The target is a bacterial NTP pyrophosphohydrolase MazG-like domain-containing protein.

Target sequence: MRLQTYQHWLVEYYKLRQWYDYTPFIRLNFLTEEVGELAQAVRAYEIGRDRADEPPLSQQTRLAHIQEEIGDVLNNLLILAEKYQLDLAVIMQENQRKLTQRLEGKA

Starting binder sequence: SELERAYEEGKRRLRSFEGLTPEEREIFLTTLRKTYERGKGYEDAADAGEHPAINRALVRFAIRQSKLVVSNAENLIRYKQQ

A model of the two together, with the target as the first chain:
Amino acid sequence: MRLQTYQHWLVEYYKLRQWYDYTPFIRLNFLTEEVGELAQAVRAYEIGRDRADEPPLSQQTRLAHIQEEIGDVLNNLLILAEKYQLDLAVIMQENQRKLTQRLEGKA
Amino acid sequence: SELERAYEEGKRRLRSFEGLTPEEREIFLTTLRKTYERGKGYEDAADAGEHPAINRALVRFAIRQSKLVVSNAENLIRYKQQ
């Protein structure tokens, strides 16, 4: 699935759920929450409890949680981009140009 | 702890802010509470000697997120006043 196709579906989904019209600051609040959840999922994967005397979450399950939280972070970013009418291809191209320039030492 | 102080101060401020609807206030308070709960887990692990450097770094991260929640609420109020 192309990223822009997913974004268009996501916008319609958020409109149906009545999440699309949140102000930018409410959207930033949800983004903050999902970054926190992602940090917790990464912690659980890398250094979480792995004791024989507890019902352990498999490494596969812990990885699935990371995947889920990446998706939630991504969704908030895609909605912000849409609300500011920013083209994802342009965003990625401009960032690639910036990073390439730093590698070549032309800051 | 600094984590607990950030949480209690954040609650006090979010509850006292004028210009938030009840729904908006609850959204911010919920995110603040979840942020505290994650940070408390990191703090307890660090205090128990489990990866203390990593977990104390994550406590600091939770503290910064708590302050961002409050700052975002302030900015929403300013945004509405435009």
């Amino acid at each position: 699935m192309r990223l822009q196709t997913y974004q268009h579906w996501l916008v319609e989904y958020y409109k149906l759920r009545q999440w699309y019209d949140y102000t930018p600051f409410i959207r930033l609040n949800f983004l903050t929450e999902e970054v926190g959840e992602l940090a917790q999922a990464v912690r659980a994967y890398e250094i979480g409890r792995d004791r024989a005397d507890e019902p352990p979450l498999s490494q596969q399950t812990r990885l699935a949680h990371i995947q889920e939280e990446i998706g939630d972070v991504l969704n908030n970013l895609l909605i912000l981009a849409e609300k500011y009418q920013l083209d994802l291809a342009v965003i990625m191209q401009e960032n690639q140009r910036k990073l390439t320039q730093r590698l070549e030492g032309k800051a | 702890s600094e984590l607990e102080r950030a949480y209690e101060e954040g609650k006090r401020r979010l509850r006292s802010f004028e210009g938030l609807t009840p729904e908006e206030r609850e959204i911010f308070l919920t995110t603040l509470r979840k942020t505290y709960e994650r940070g408390k887990g990191y703090e307890d692990a660090a205090d128990a000697g489990e990866h203390p450097a990593i977990n104390r770094a994550l406590v600091r991260f939770a503290i910064r997120q708590s302050k961002l929640v409050v700052s975002n609420a302030e900015n929403l109020i300013r945004y509405k006043q435009q």

All the structures and outcomes here are computed predictions, and none comes from an experiment.

## Design 1: position 38

We begin with R38F, in the binder's second helix. Arg38 lies against the target's Gly36, Glu37 and Gln40, with a salt bridge to Glu37 and a hydrogen bond to the Gly36 backbone.

This design is expected to be a weaker binder, so the start remains the current lead. Phenylalanine touches the same residues but makes neither polar interaction, which suggests that covering this patch is not enough.

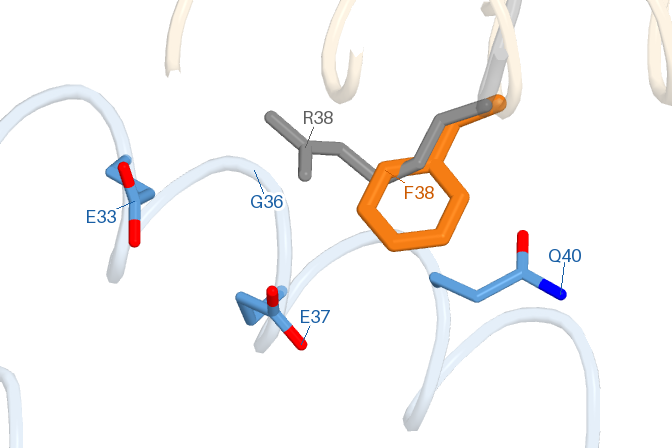
R38F near the target's Glu33, Gly36, Glu37 and Gln40, with the old side chain gray, the new one orange and target residues blue. Only one of the repeated predictions is pictured each time, with dashes for its possible hydrogen bonds; a bond that most other predictions lack is treated as absent in the text.

## Design 2: position 76

In the third helix, L76N replaces a leucine that rests against the target's Thr23 and Ile26.

We get what is expected to be a stronger binder, and it becomes the current lead. Asn76 keeps the Ile26 contact and hydrogen-bonds to Thr23. The likely lesson is that threonine offers a polar partner that leucine cannot use.

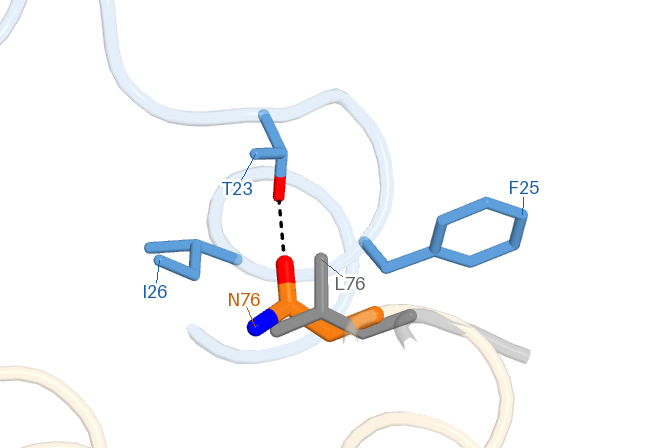
L76N beside the target's Thr23, Phe25 and Ile26.

## Design 3: positions 55 and 68

Now take N55Y and L68F together, both in the third helix. Asn55 hydrogen-bonds to the target's Arg43, and Leu68 touches its Thr32.

The pair is expected to bind about as well as the current lead, and we keep neither. Tyr55 retains a hydrogen bond to Arg43 and leans against it, while Phe68 still meets Thr32. Elsewhere, the binder gains contacts with the target's Phe25 and loses others, so the changes may cancel.

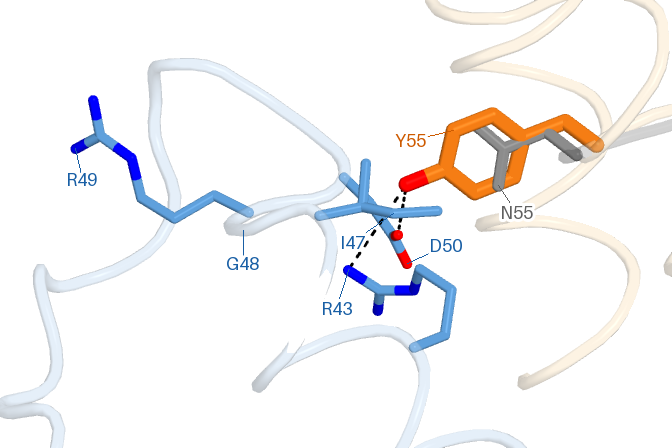
N55Y with the target's Arg43, Ile47, Gly48, Arg49 and Asp50.

## Design 4: position 55

N55D puts a negative charge in place of the asparagine that hydrogen-bonds to the target's Arg43.

A stronger binder is expected, and Asp55 joins the current lead. It forms a salt bridge with Arg43, and the binder's Tyr42 gains a hydrogen bond to the target's Gln40 backbone. Aspartate is nearly the same shape as asparagine, so the matching charge is the probable advantage.

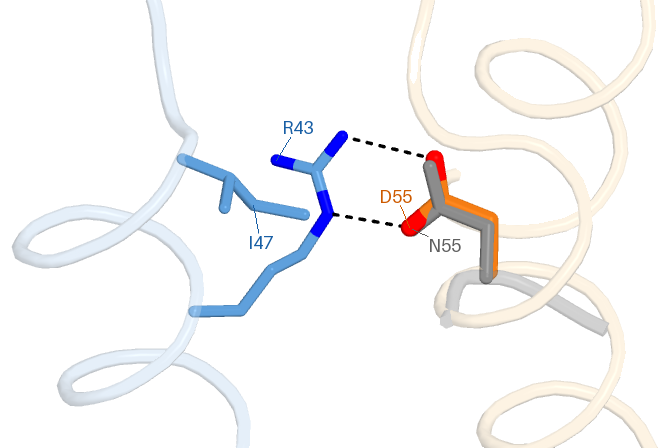
N55D with the target's Arg43 and Ile47.

## Design 5: position 27

Back in the second helix, I27Y replaces an isoleucine nestled against the target's Tyr22, Ile26 and Phe30.

The result is expected to be a far weaker binder, and we discard it. Tyr27 keeps those contacts and even adds hydrogen bonds to Tyr22 and, through its backbone, Asn29. But the binder's Glu23 loses its hydrogen bond to Tyr22, and its Thr31 and Lys34 lose their polar links to the target's Glu33. The bulky ring may be displacing its neighbors.

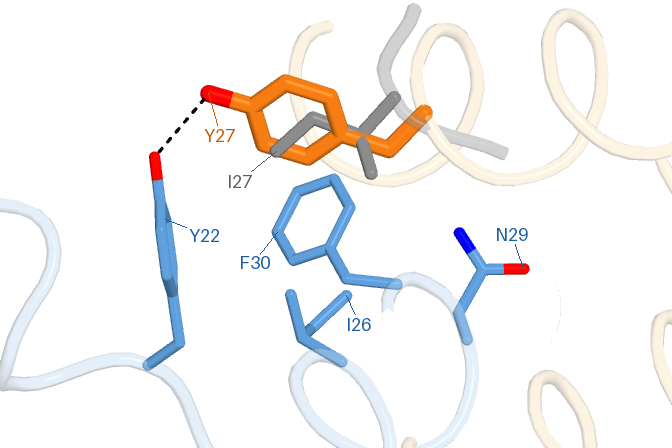
I27Y among the target's Tyr22, Ile26, Asn29 and Phe30.

## Design 6: position 50

E50D shortens a glutamate in a binder loop, which has no lasting contact with the target in the current lead.

Predicted binding is essentially unchanged, so Glu50 stays. Asp50 does form a salt bridge with the target's Arg49, but perhaps a charge pair on a loop is too exposed to water to add much.

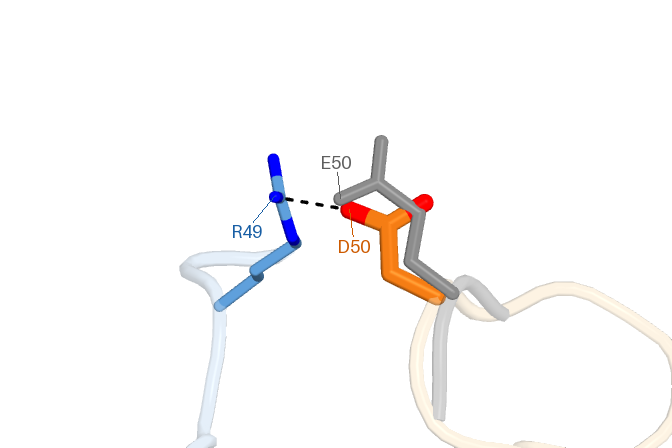
E50D near the target's Arg49.

## Design 7: position 31

Consider T31V, in the second helix. Thr31 sits against the target's Asn29 and Glu33 and hydrogen-bonds to both.

Here a much weaker binder is expected, and we keep threonine. Valine touches the same residues, but with a methyl group where the hydroxyl was, the hydrogen bonds vanish. Since the shape hardly changes, the hydroxyl is very likely what matters.

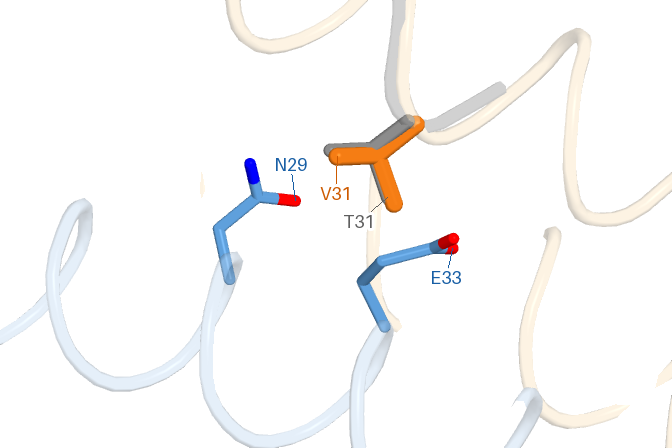
T31V facing the target's Asn29 and Glu33.

## Design 8: position 76

With N76V we revisit the asparagine that hydrogen-bonds to the target's Thr23 and touches its Ile26.

Compared with the current lead, this is expected to be a far weaker binder, so Asn76 stays. Valine contacts the target's Phe25 and Ile26 but cannot bond to Thr23. Both leucine and valine trail asparagine, which points to the value of that hydrogen bond.

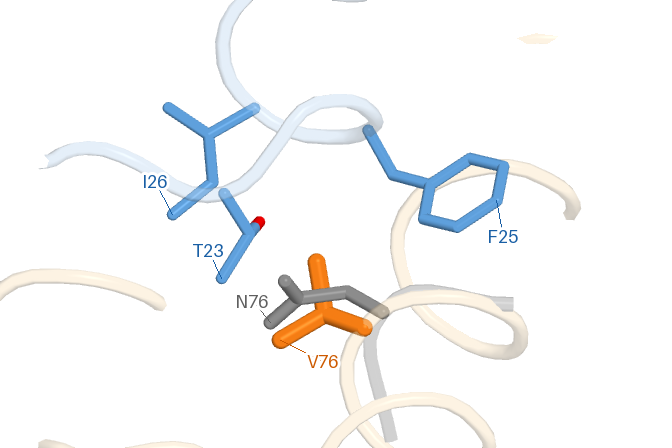
N76V beside the target's Thr23, Phe25 and Ile26.

## Design 9: positions 23 and 42

E23M and Y42N both fall in the second helix. Glu23 hydrogen-bonds to the target's Tyr22. Tyr42 lies along the target's Gln40 and Arg43 and bonds to the Gln40 backbone.

Together they are expected to make a weaker binder, and both are dropped. Met23 finds no stable partner, while Asn42 hydrogen-bonds to Gln40 but gives up the ring's broad contact. Either loss could be responsible.

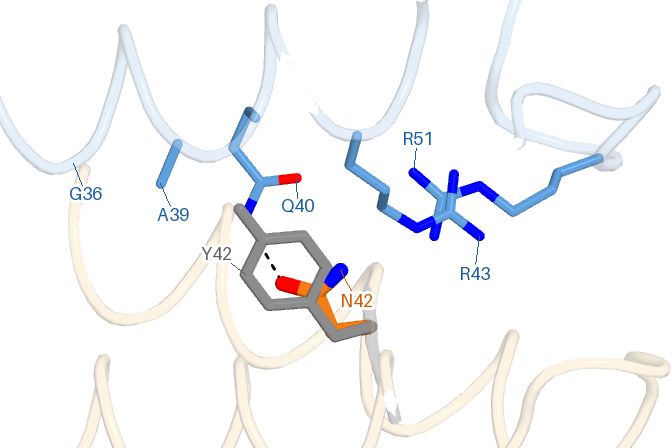
Y42N with the target's Gly36, Ala39, Gln40, Arg43 and Arg51.

## Design 10: positions 72 and 75

In the third helix we have N72F and N75Q. Asn72 only grazes the target's Phe25, Leu28 and Asn29, while Asn75 rests on Phe25.

This design is expected to be a stronger binder, and both replacements enter the current lead. Phe72 settles against the target's Leu28, Asn29 and Thr32, and Gln75 keeps the Phe25 contact. A few contacts elsewhere disappear, including the hydrogen bond from the binder's Arg38 to the target's Gly36. Filling a loosely covered patch is a plausible reason for the gain, though we cannot credit either replacement alone.

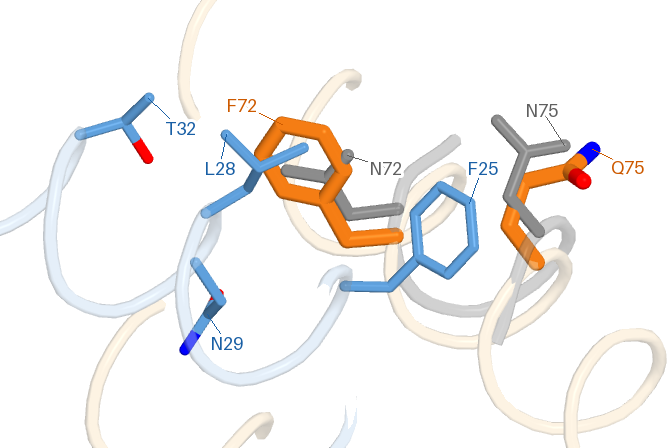
N72F and N75Q with the target's Phe25, Leu28, Asn29 and Thr32.

## Design 11: position 27

I27T puts a smaller, polar side chain where isoleucine now touches the target's Tyr22 and Phe30.

We expect a weaker binder from this replacement and leave it behind. Thr27 holds only Phe30, and the binder's Glu23 loses its hydrogen bond to Tyr22. Threonine is probably too short and too polar to span these aromatic rings.

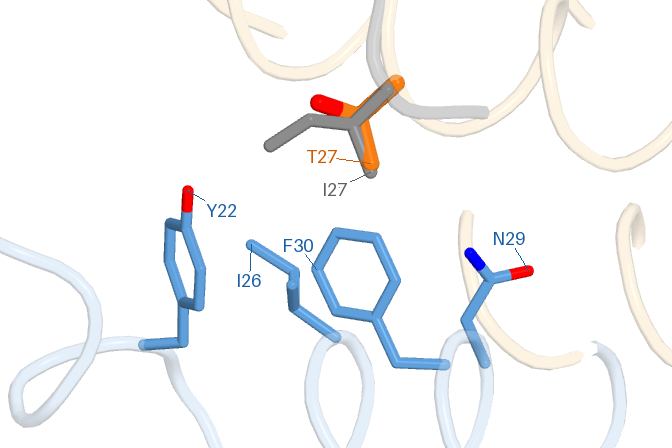
I27T among the target's Tyr22, Ile26, Asn29 and Phe30.

## Design 12: position 34

K34E reverses the charge of a second-helix lysine that forms a salt bridge with the target's Glu33.

The expectation is a weaker binder, so the current lead stands. Glu34 still touches Glu33, but it places negative charge near both that residue and the target's Glu37. Attraction has presumably turned into repulsion.

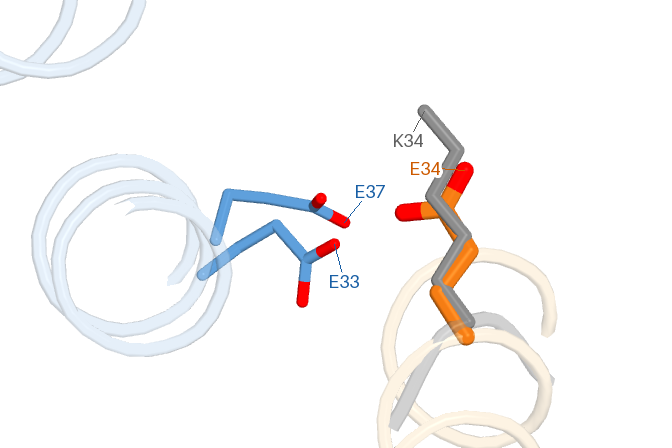
K34E facing the target's Glu33 and Glu37.

## Design 13: positions 38 and 41

R38W and G41K lie a turn apart on the second helix. Arg38 contacts the target's Gly36, Glu37 and Gln40, pairing with the charge of Glu37. Gly41 has no consistent partner.

The combination is expected to be a weaker binder and is set aside. Trp38 touches only Gln40, while Lys41 gains a salt bridge to the target's Asp50. Losing the Glu37 pairing may outweigh that gain, as the phenylalanine result would suggest, but the two effects are not separated.

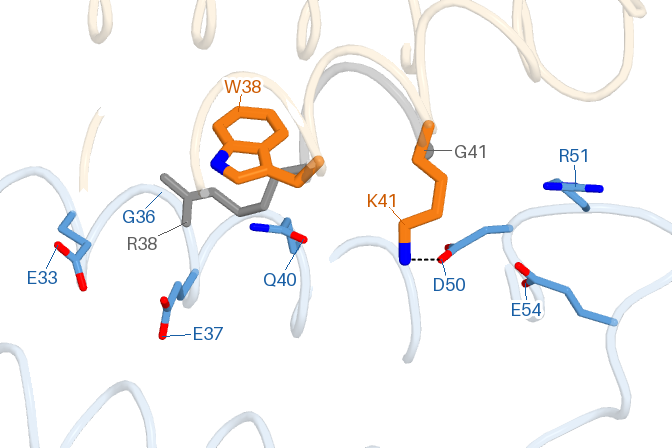
R38W and G41K with the target's Glu33, Gly36, Glu37, Gln40, Asp50, Arg51 and Glu54.

## Design 14: positions 38 and 76

R38N and N76Y affect both contact helices. Arg38 holds its salt bridge to the target's Glu37, and Asn76 bonds to the target's Thr23 while touching Ile26.

A far weaker binder is expected, and neither replacement is kept. The prediction gives no reliable placement on the target, so we have no new contacts to read. Disturbing two separate anchors at once may be the cause.

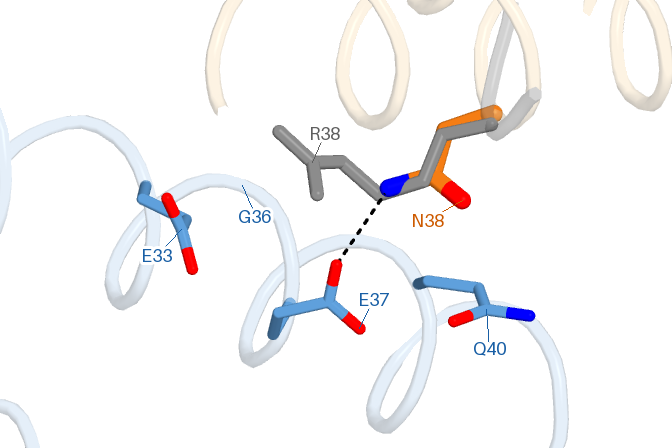
R38N with the target's Glu33, Gly36, Glu37 and Gln40.

## Design 15: position 27

I27Y returns, now in a binder carrying Phe72 and Gln75. The isoleucine it replaces touches the target's Tyr22 and Phe30.

Once again, it is expected to be a much weaker binder, and Ile27 stays. Tyr27 keeps both contacts and hydrogen-bonds to Tyr22, while the binder's Glu23 loses its own bond to that residue. With tyrosine and threonine both falling short, the site seems to suit a medium-sized nonpolar side chain.

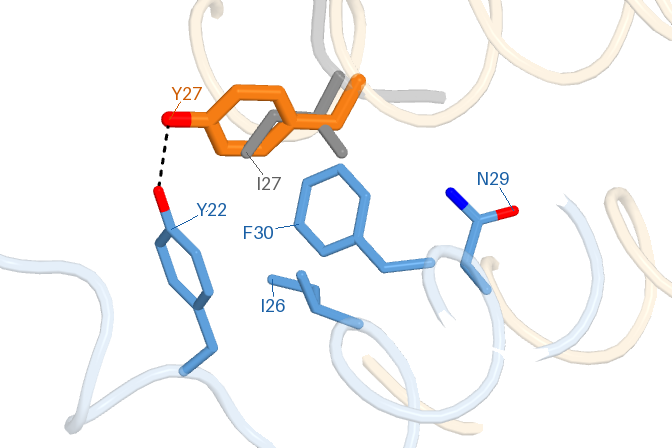
I27Y among the target's Tyr22, Ile26, Asn29 and Phe30.

## Design 16: positions 54 and 79

I54V and Y79E sit at opposite ends of the third helix. Ile54 just brushes the target's Ile47, and Tyr79 covers the target's Thr23, Pro24 and Phe25.

This pair is expected to give a far weaker binder, so the current lead is unchanged. Val54 remains marginal, while Glu79 touches Thr23 and Phe25 but loses Pro24. Trading a ring for a charge on this largely nonpolar patch is the likelier cause, although neither replacement is tested alone.

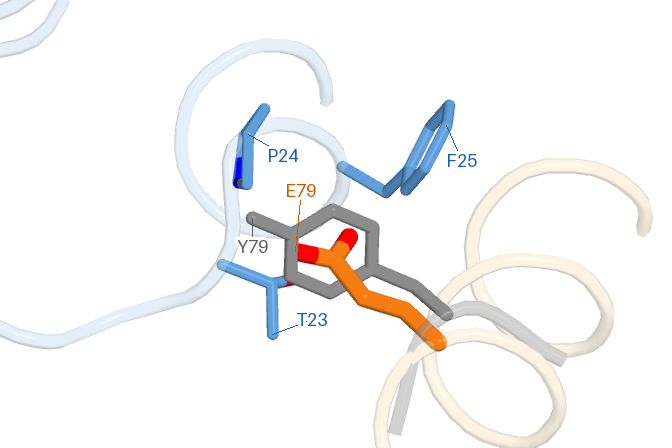
Y79E beside the target's Thr23, Pro24 and Phe25.

## What this target wants

The best design overall is design 10, which carries N55D, N72F, N75Q and L76N and is expected to be a far stronger binder than the start.

Its sequence: SELERAYEEGKRRLRSFEGLTPEEREIFLTTLRKTYERGKGYEDAADAGEHPAIDRALVRFAIRQSKLVVSFAEQNIRYKQQ

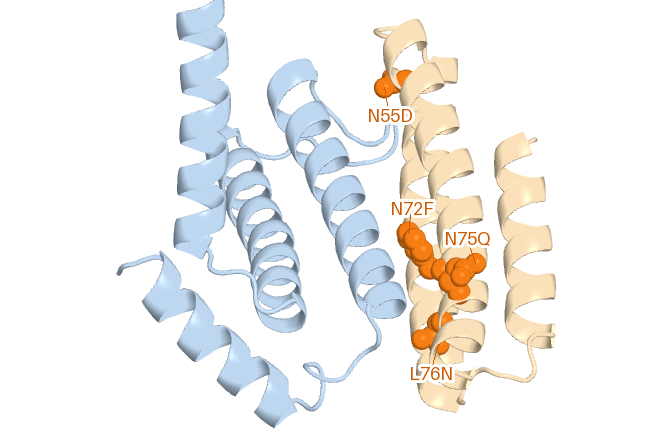
The whole final complex, with the target pale blue, the binder pale orange and the side chains that differ from the start as orange spheres.

On the binder's second helix, the predictions favor a medium-sized nonpolar Ile27 against the target's Tyr22 and Phe30, and the hydroxyl of Thr31 between the target's Asn29 and Glu33. They favor positive charges at 34 and 38, facing the target's Glu33 and Glu37. The binder's Glu23 and Tyr42 also look worth keeping, though they are tested only together.

On the third helix, they favor a negative Asp55 opposite the target's Arg43, and a small hydrogen-bonding Asn76 beside the target's Thr23. Evidence from paired replacements supports Phe72 over the target's Leu28, Asn29 and Thr32, along with Gln75 at Phe25, and an aromatic Tyr79 over Pro24 and Phe25.

The predictions argue against tyrosine or threonine at binder position 27, nonpolar side chains at 31 or 76, negative charge at 34 and aromatic rings at 38. They also give little reason to chase a new hydrogen bond or salt bridge if it costs an established one.